# Reading a minibinder's interface with a HEPN domain protein, edit by edit

The surface this binder covered was a mostly helical patch on a HEPN domain-containing protein from Hyphomicrobiales, where exposed hydrophobic side chains lay among polar and acidic ones. The binder, a 77-residue miniprotein, met it with its first two helices.

Target sequence, possibly one domain of the full protein: MTLERNTLQAIAGAKLRDAELLFQNQRYSNAYYLFGYAAEIAIKSRISRLFQPDTIPDKKFVQDVYSHDLNRLIALAGLFSDLTQSRTASPIFDGHWSAVSDWNEASRYDMIDVFEATAMRNAMVDEEQGIFRWLQERW

Starting binder: MTEPERELARALERLYERYFGGPREVRERFRREFEAQYAKDAADHVEGAVRLGVSRERAERIAAEVLERMRRLFARR

Here is the predicted structure of the unmutated complex.
């Protein structure tokens, strides 16, 4: 495991803890964005496996890595098949991914209320079917 | 209803749709799991409304009314 990958994994965990702290202090817009950002960084930590020291990534790959679209990042991380299997096996997990993957759309420019922040938090941190743990198992 | 109360009701409707809005065979196969998950998430939504200043009694009444209505609506599908 490289230092850059380990660093991204540590940052993702820290962002999740920060998001929880903000949520508990009723900073719902901030919490919502940090929950989504934690998922993004977690996926990017796995994408770092695809960088080889002696290759130059093509333009599309570079542009896709800077995407904030979690579905695109999942595909780039090579997790699309695993995600599809998990979504098919559990409708609860499917709903959690739907809630998390809506992050990085027009709603990121709107004020996020307590209900949207709660839905994001629960999707990310559910004990059995949470998205963040799923990503941790695969990063 | 006040604005926070309407927002709670709409949030609970969306929550119900998330778990029970799929095909009938999926709803029936996973009914127990969906009911448990809905109850857990709905309680969190009630706490959110309380934090917005809705009385707990009022938020719980809204939640019960939404659940009864959505159950009835989806029993027809």
């Amino acid at each position: 495991m490289t230092l850059e990958r380990n660093t991204l994994q540590a940052i993702a965990g820290a962002k999740l803890r920060d998001a929880e702290l903000l949520f508990q202090n009723q900073r719902y817009s901030n919490a919502y964005y940090l929950f989504g950002y934690a998922a993004e960084i977690a996926i990017k930590s796995r994408i770092s496996r695809l960088f080889q020291p002696d290759t130059i990534p093509d333009k599309k790959f570079v542009q896709d890595v800077y995407s904030h679209d979690l579905n695109r990042l999942i595909a780039l991380a090579g997790l699309f098949s695993d995600l599809t299997q998990s979504r098919t096996a559990s409708p609860i997990f499917d709903g959690h991914w739907s809630a998390v993957s809506d992050w990085n759309e027009a709603s990121r420019y709107d004020m996020i209320d307590v209900f949207e922040a709660t839905a994001m938090r629960n999707a990310m941190v559910d004990e059995e079917q949470g998205i963040f743990r799923w990503l941790q198992e695969r990063w | 209803m006040t604005e926070p109360e309407r927002e709670l009701a709409r949030a609970l409707e969306r929550l119900y749709e998330r778990y029970f809005g799929g095909p009938r065979e999926v709803r029936e196969r996973f009914r127990r799991e969906f009911e448990a998950q809905y109850a857990k998430d709905a309680a969190d939504h009630v706490e959110g409304a309380v934090r917005l200043g809705v009385s707990r009694e009022r938020a719980e009444r809204i939640a019960a009314e939404v659940l009864e209505r959505m159950r009835r609506l989806f029993a027809r599908r």

Every structure and effect on binding here is a computed best guess, and none was measured. Each mutant was compared with the parent sequence, meaning the best design up to that point. All edits were made in the binder.

## Mutant 1: D41T

When the binder took on D41T, its predicted engagement with the target was about the same. D41, in helix 2, had hydrogen-bonded to target N122, which threonine only grazed. Meanwhile, binder Q37 picked up a contact with target H96, which may have offset the loss. The starting design remained the parent sequence.

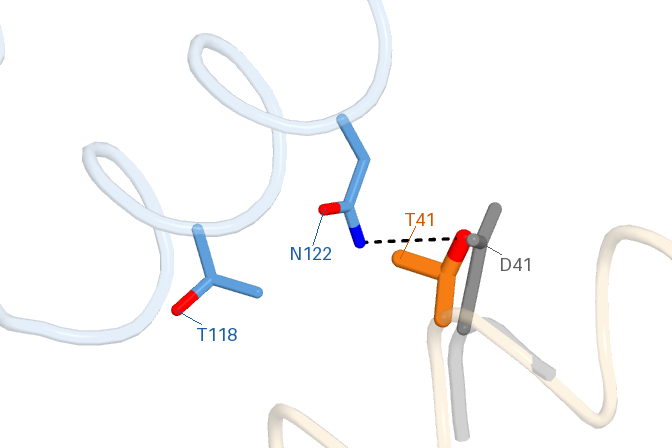
D41T beside target T118 and N122, with the old side chain in gray, the new one in orange and target residues in blue. The close-ups each come from a single predicted structure, whose polar contacts are dashed; the text follows the consensus of the predictions, so the two can differ.

## Mutant 2: R51F

For mutant R51F, predicted binding was greatly diminished. R51, in helix 2, had only brushed target F23, Q24, Q26 and Y28, yet with phenylalanine there the binder could not be placed reliably. Such light contacts did not explain so large a drop. Arginine stayed.

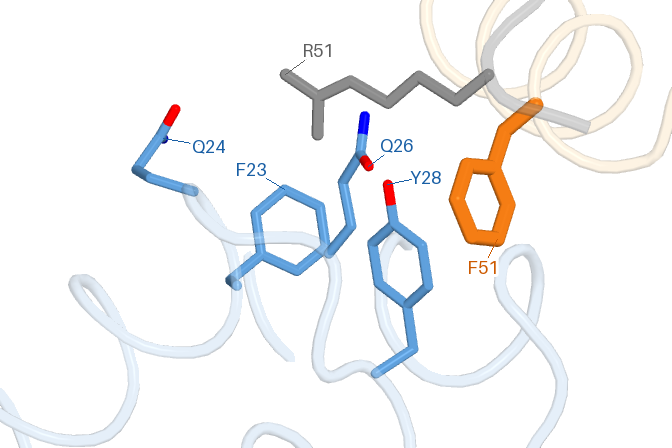
R51F with target F23, Q24, Q26 and Y28.

## Mutant 3: F30L

The F30L variant was predicted to engage the target far less strongly than the parent sequence did. F30, in helix 2, had rested against target P91, and the leucine version had no dependable binding orientation. Aromatic faces pair well with proline rings, so the smaller leucine perhaps failed to supply the surface needed here. The edit was dropped.

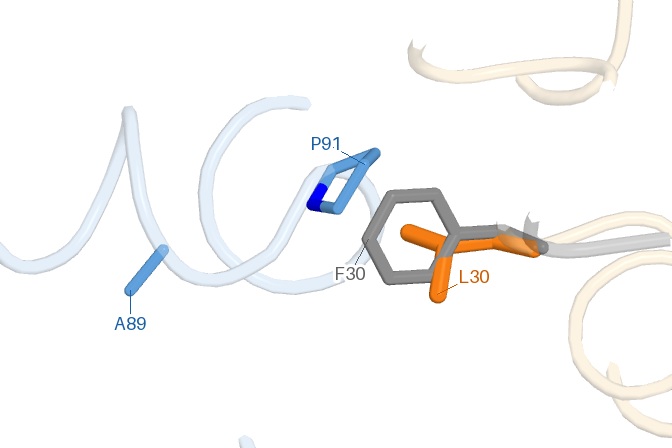
F30L near target A89 and P91, with the variant laid onto the earlier design's pose.

## Mutant 4: E7R

As for E7R, computed binding improved greatly. E7, in helix 1, had leaned on target F115 while holding its negative charge close to target D113. Arginine kept the F115 contact and removed that pairing of like charges, the likeliest source of the gain. A hydrogen bond also appeared between binder Y19 and target H96. E7R became part of the parent sequence.

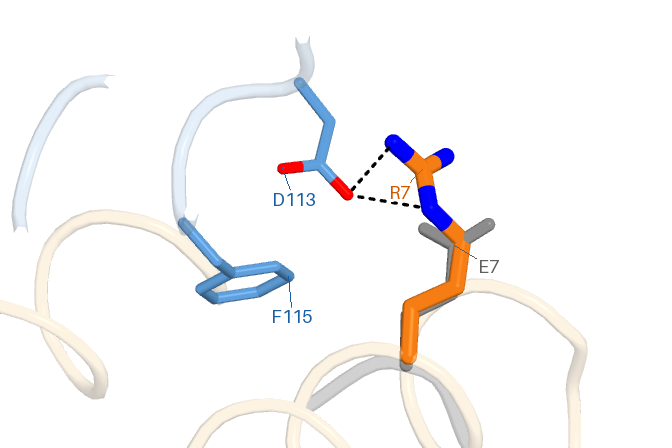
E7R with target D113 and F115.

## Mutant 5: K40N

Once K40N was made, the modelled interaction was badly undermined. K40, in helix 2, had formed a salt bridge with target D126, whereas asparagine found no lasting partner, presumably being too short and lacking the charge. The hydrogen bonds from binder Y19 to target H96 and from binder Q37 to target D126 went too. Lysine was retained.

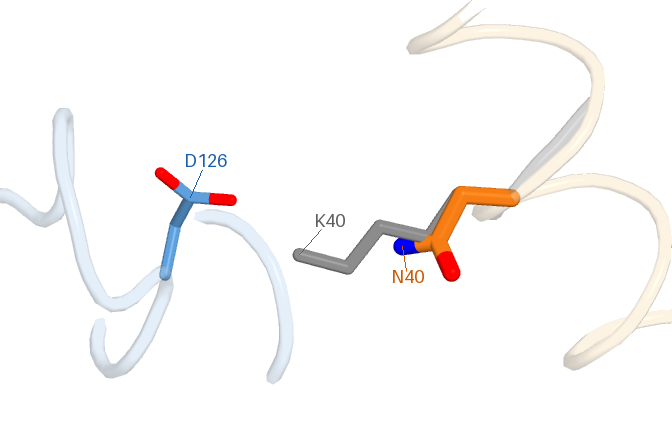
K40N with target D126.

## Mutant 6: R51F

With R51F, now on the E7R background, predicted association deteriorated sharply. This time the phenylalanine settled against target Q26 and Y28. However, binder Y19 lost its hold on target I92 and H96, and binder Q37 lost its hydrogen bond to target D126. The local packing seemed to come at the expense of the fit elsewhere, and the parent sequence was unchanged.

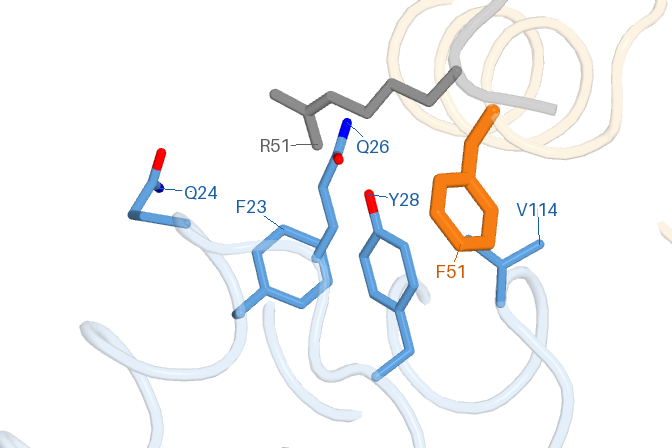
R51F among target F23, Q24, Q26, Y28 and V114.

## Mutant 7: L52P

When the binder took on L52P, its expected engagement was severely impaired. L52, in helix 2, had made hydrophobic contact with target V114 and F115, and the mutant yielded no convincing complex. Proline lacks the backbone NH that a helix uses for hydrogen bonding, so it probably distorted the helix as well as removing leucine's bulk. It was not kept.

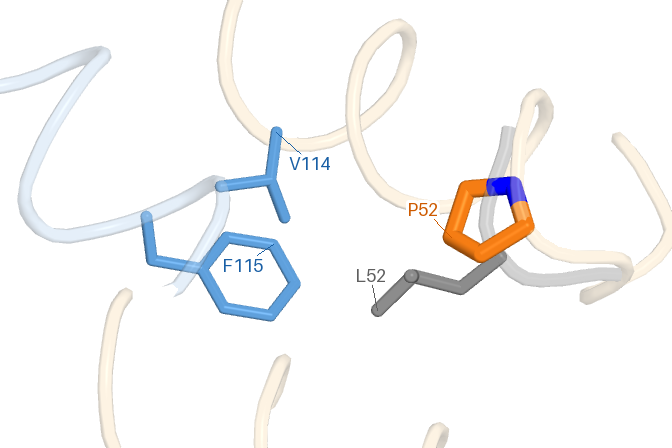
L52P next to target V114 and F115.

## Mutant 8: R18W

Mutant R18W showed greatly diminished binding in the prediction. R18, in helix 1, had lain along target G95 and A99, while tryptophan touched G95 and S98. Hydrogen bonds from binder Y19 to target H96 and from binder D41 to target N122 disappeared. A rigid, bulky ring may have fitted this spot poorly, and it also gave up a positive charge near target D102. R18 stayed.

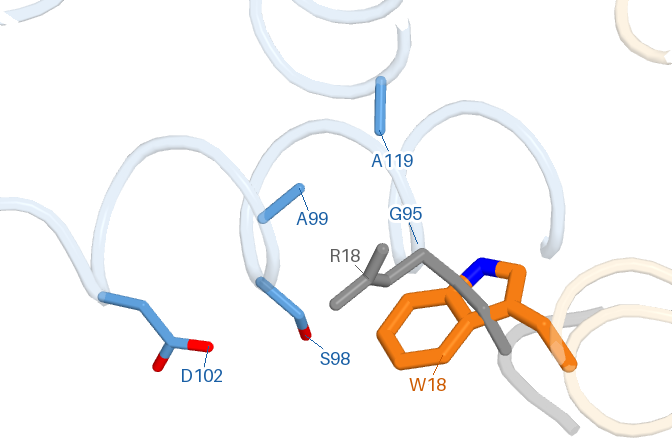
R18W with target G95, S98, A99 and D102.

## Mutant 9: Q37N

The Q37N variant was modelled as engaging the target less strongly than the parent sequence did. Q37, in helix 2, had both touched target I92 and hydrogen-bonded to target D126. Asparagine kept only the I92 contact, suggesting that an amide held one methylene closer to the backbone could not reach the acid. Binder Y19 also lost its bond to target H96. The edit was discarded.

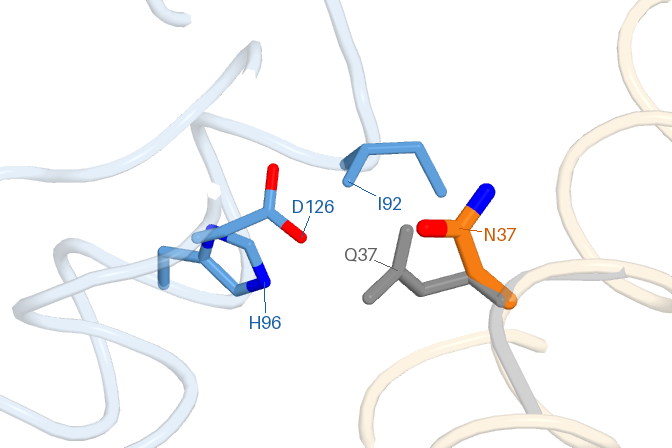
Q37N with target I92, H96 and D126.

## Mutant 10: D44N

In the case of D44N, predicted binding suffered. D44, in helix 2, had hydrogen-bonded to target N122. Asparagine still did so, and both it and binder D41 gained packing against N122, so the contacts did not account for the decline. One possibility was that a charged carboxylate made a better hydrogen-bond acceptor than a neutral amide. Aspartate was retained.

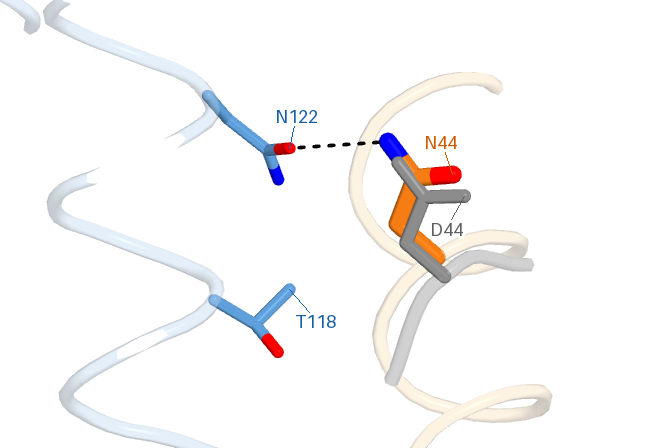
D44N beside target T118 and N122.

## Mutant 11: Y19F

Once Y19F was made, the computed interaction was strengthened. Y19, in helix 1, had touched target I92 and hydrogen-bonded to target H96. Without the hydroxyl, the ring nestled against both, while binder D41 traded its hydrogen bond to target N122 for a packing contact. Burying a hydroxyl means stripping away its water, and the bond to H96 may not have repaid that cost. Y19F joined E7R in the parent sequence.

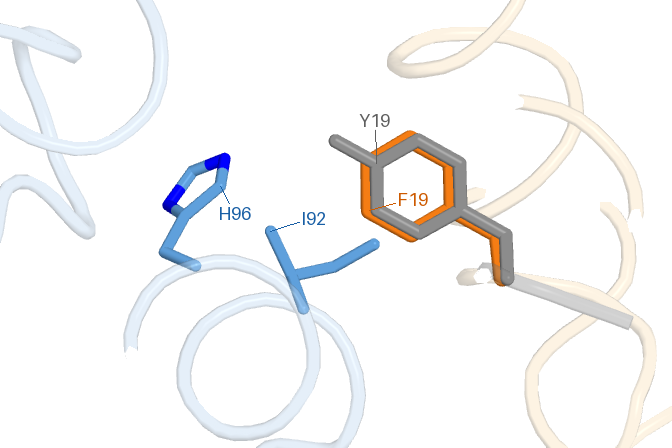
Y19F with target I92 and H96.

## Mutant 12: K40A

With K40A, modelled association deteriorated steeply. Alanine made no sustained contact with the target, so the salt bridge to target D126 vanished, along with binder Q37's hydrogen bond to the same residue. Asparagine had caused these same losses, which suggested that the long, positive lysine both paired with the acid and helped position Q37, one helical turn away. K40 stayed.

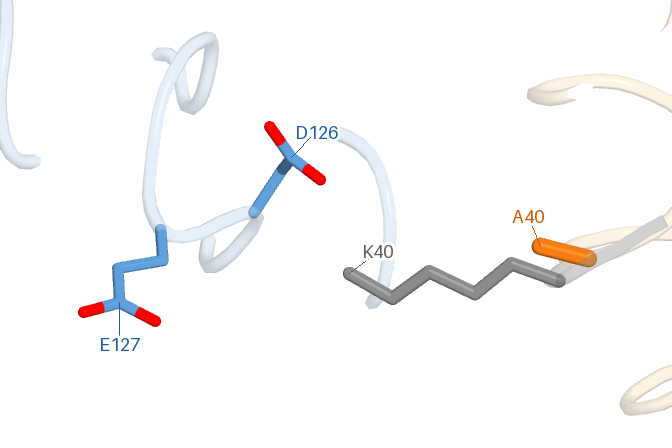
K40A near target D126 and E127.

## Mutant 13: D41S

When the binder took on D41S, its predicted engagement was heavily impaired. In this parent sequence D41 sat against target N122, which serine scarcely reached. Threonine had been tolerated with similarly faint contact, so that loss alone was no explanation. Threonine's extra methyl group might have mattered, but so might the arrival of E7R and Y19F in between. Aspartate was kept.

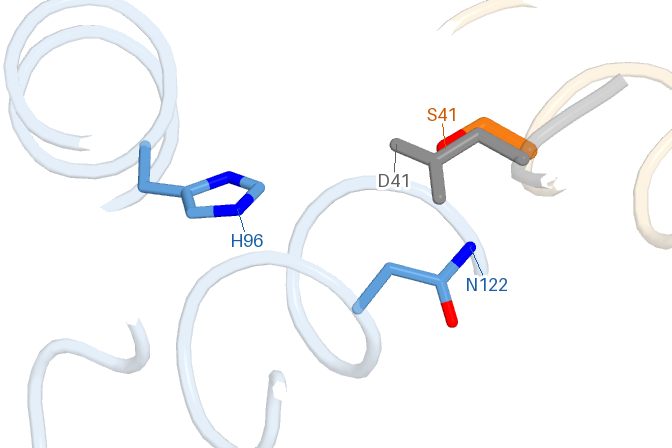
D41S with target H96 and N122.

## Mutant 14: F34L

For mutant F34L, predicted binding was enhanced. F34, in helix 2, had contacted target P91 and I92, while leucine touched only P91. The contacts offered no clear reason for the gain, though a slimmer, nonaromatic side chain may have let its neighbours settle more comfortably. F34L was carried forward with E7R and Y19F.

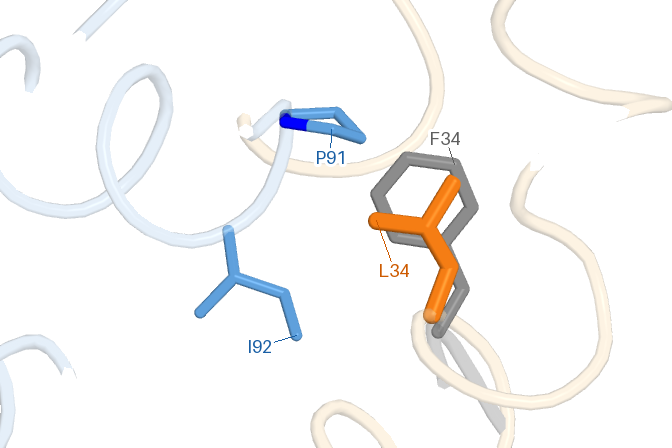
F34L beside target P91 and I92.

## Mutant 15: Q37Y

The Q37Y variant was expected to engage the target about as strongly as the parent sequence did. Tyrosine preserved glutamine's contact with target I92 and its hydrogen bond to D126, and added packing against H96 and D126. Elsewhere, binder R14 formed a salt bridge with target E116, binder L34 reached target I92, and binder D41 hydrogen-bonded to target N122.

These extras brought no clear benefit. Taken with Q37N, the result suggested that reaching D126 was what counted at this position. Glutamine stayed.

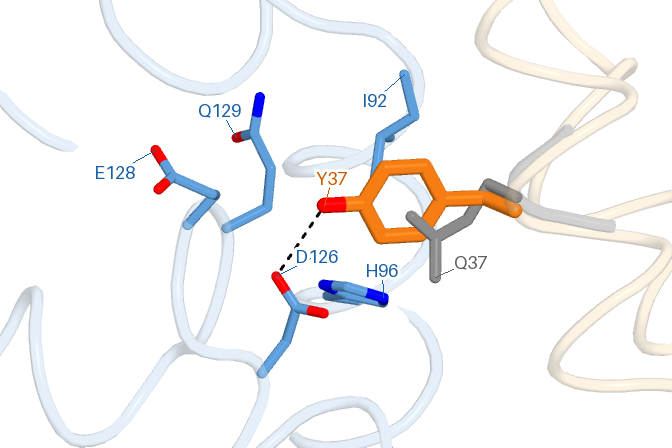
Q37Y among target I92, H96, D126, E128 and Q129.

## Mutant 16: L52E

As for L52E, computed binding suffered badly. Where leucine had covered target V114 and F115, glutamate held no stable contact, and the binder shifted on the target. Glutamate is generally comfortable in a helix, so this pointed more directly than proline had to a need for a hydrophobic side chain here. Leucine was retained.

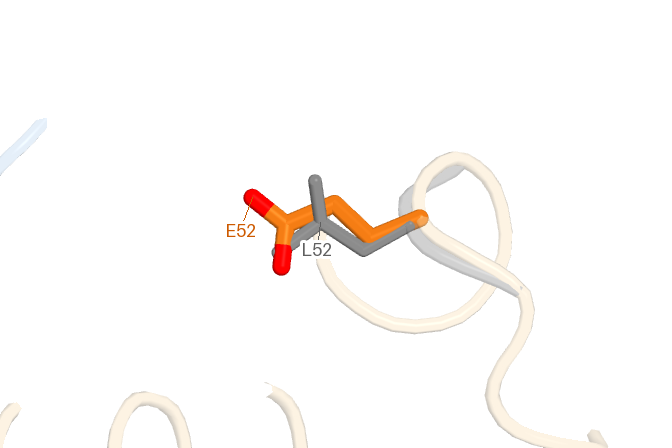
L52E with the old binder laid onto the new pose and no target residue near enough to draw.

## Mutant 17: L34M

Once L34M was made, the predicted interaction was preserved at roughly the level of the parent sequence. Methionine lay against target P91 just as leucine had, consistent with this position suiting a medium-sized hydrophobic side chain, branched or not. L34 remained in place.

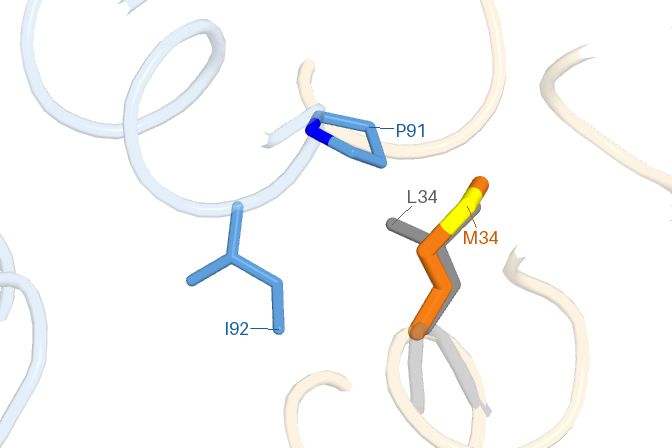
L34M with target P91 and I92.

## The final design: E7R+Y19F+F34L

The best design carried E7R+Y19F+F34L. It was predicted to bind far better than the start, and its interface was modelled with confidence.

Final binder: MTEPERRLARALERLYERFFGGPREVRERFRRELEAQYAKDAADHVEGAVRLGVSRERAERIAAEVLERMRRLFARR

In this complex, binder R7 and R18 formed salt bridges with target D113 and D102, respectively, and binder R51 hydrogen-bonded to target Y28. The polar contacts of R18 and R51 offered a plausible reason why aromatic replacements had fared poorly there.

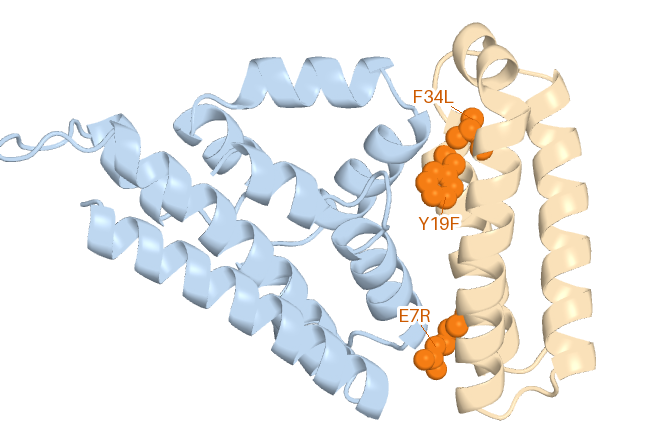
The whole final complex, with the target in pale blue, the binder in pale orange and the side chains of E7R+Y19F+F34L as orange spheres.

## What this target wanted from a binder

The predictions favored hydrophobic cover over two areas. Around target P91, I92 and H96, that meant phenylalanine at binder positions 19 and 30, with leucine or methionine at 34. At target V114 and F115, it meant leucine at binder position 52. Binder L8, A11, H45 and A49 also surrounded F115, but were never varied.

The target's polar residues were best met by long, positive side chains in several places: binder R7 by target D113, R18 by D102, K40 by D126 and R51 by Y28. The predictions also favored a hydrogen-bond donor at binder position 37 long enough to reach target D126, either glutamine or tyrosine. Facing target N122, they favored keeping binder D44 and D41, although threonine was tolerated at 41 in the starting design.

The binder choices to avoid, by the same predictions, were an acid at 7 or 52, proline at 52, aromatics in place of R18 or R51, short neutral residues at 40, leucine at 30, serine at 41, and asparagine at 37 or 44. Extra contacts alone were a poor guide to better predicted binding.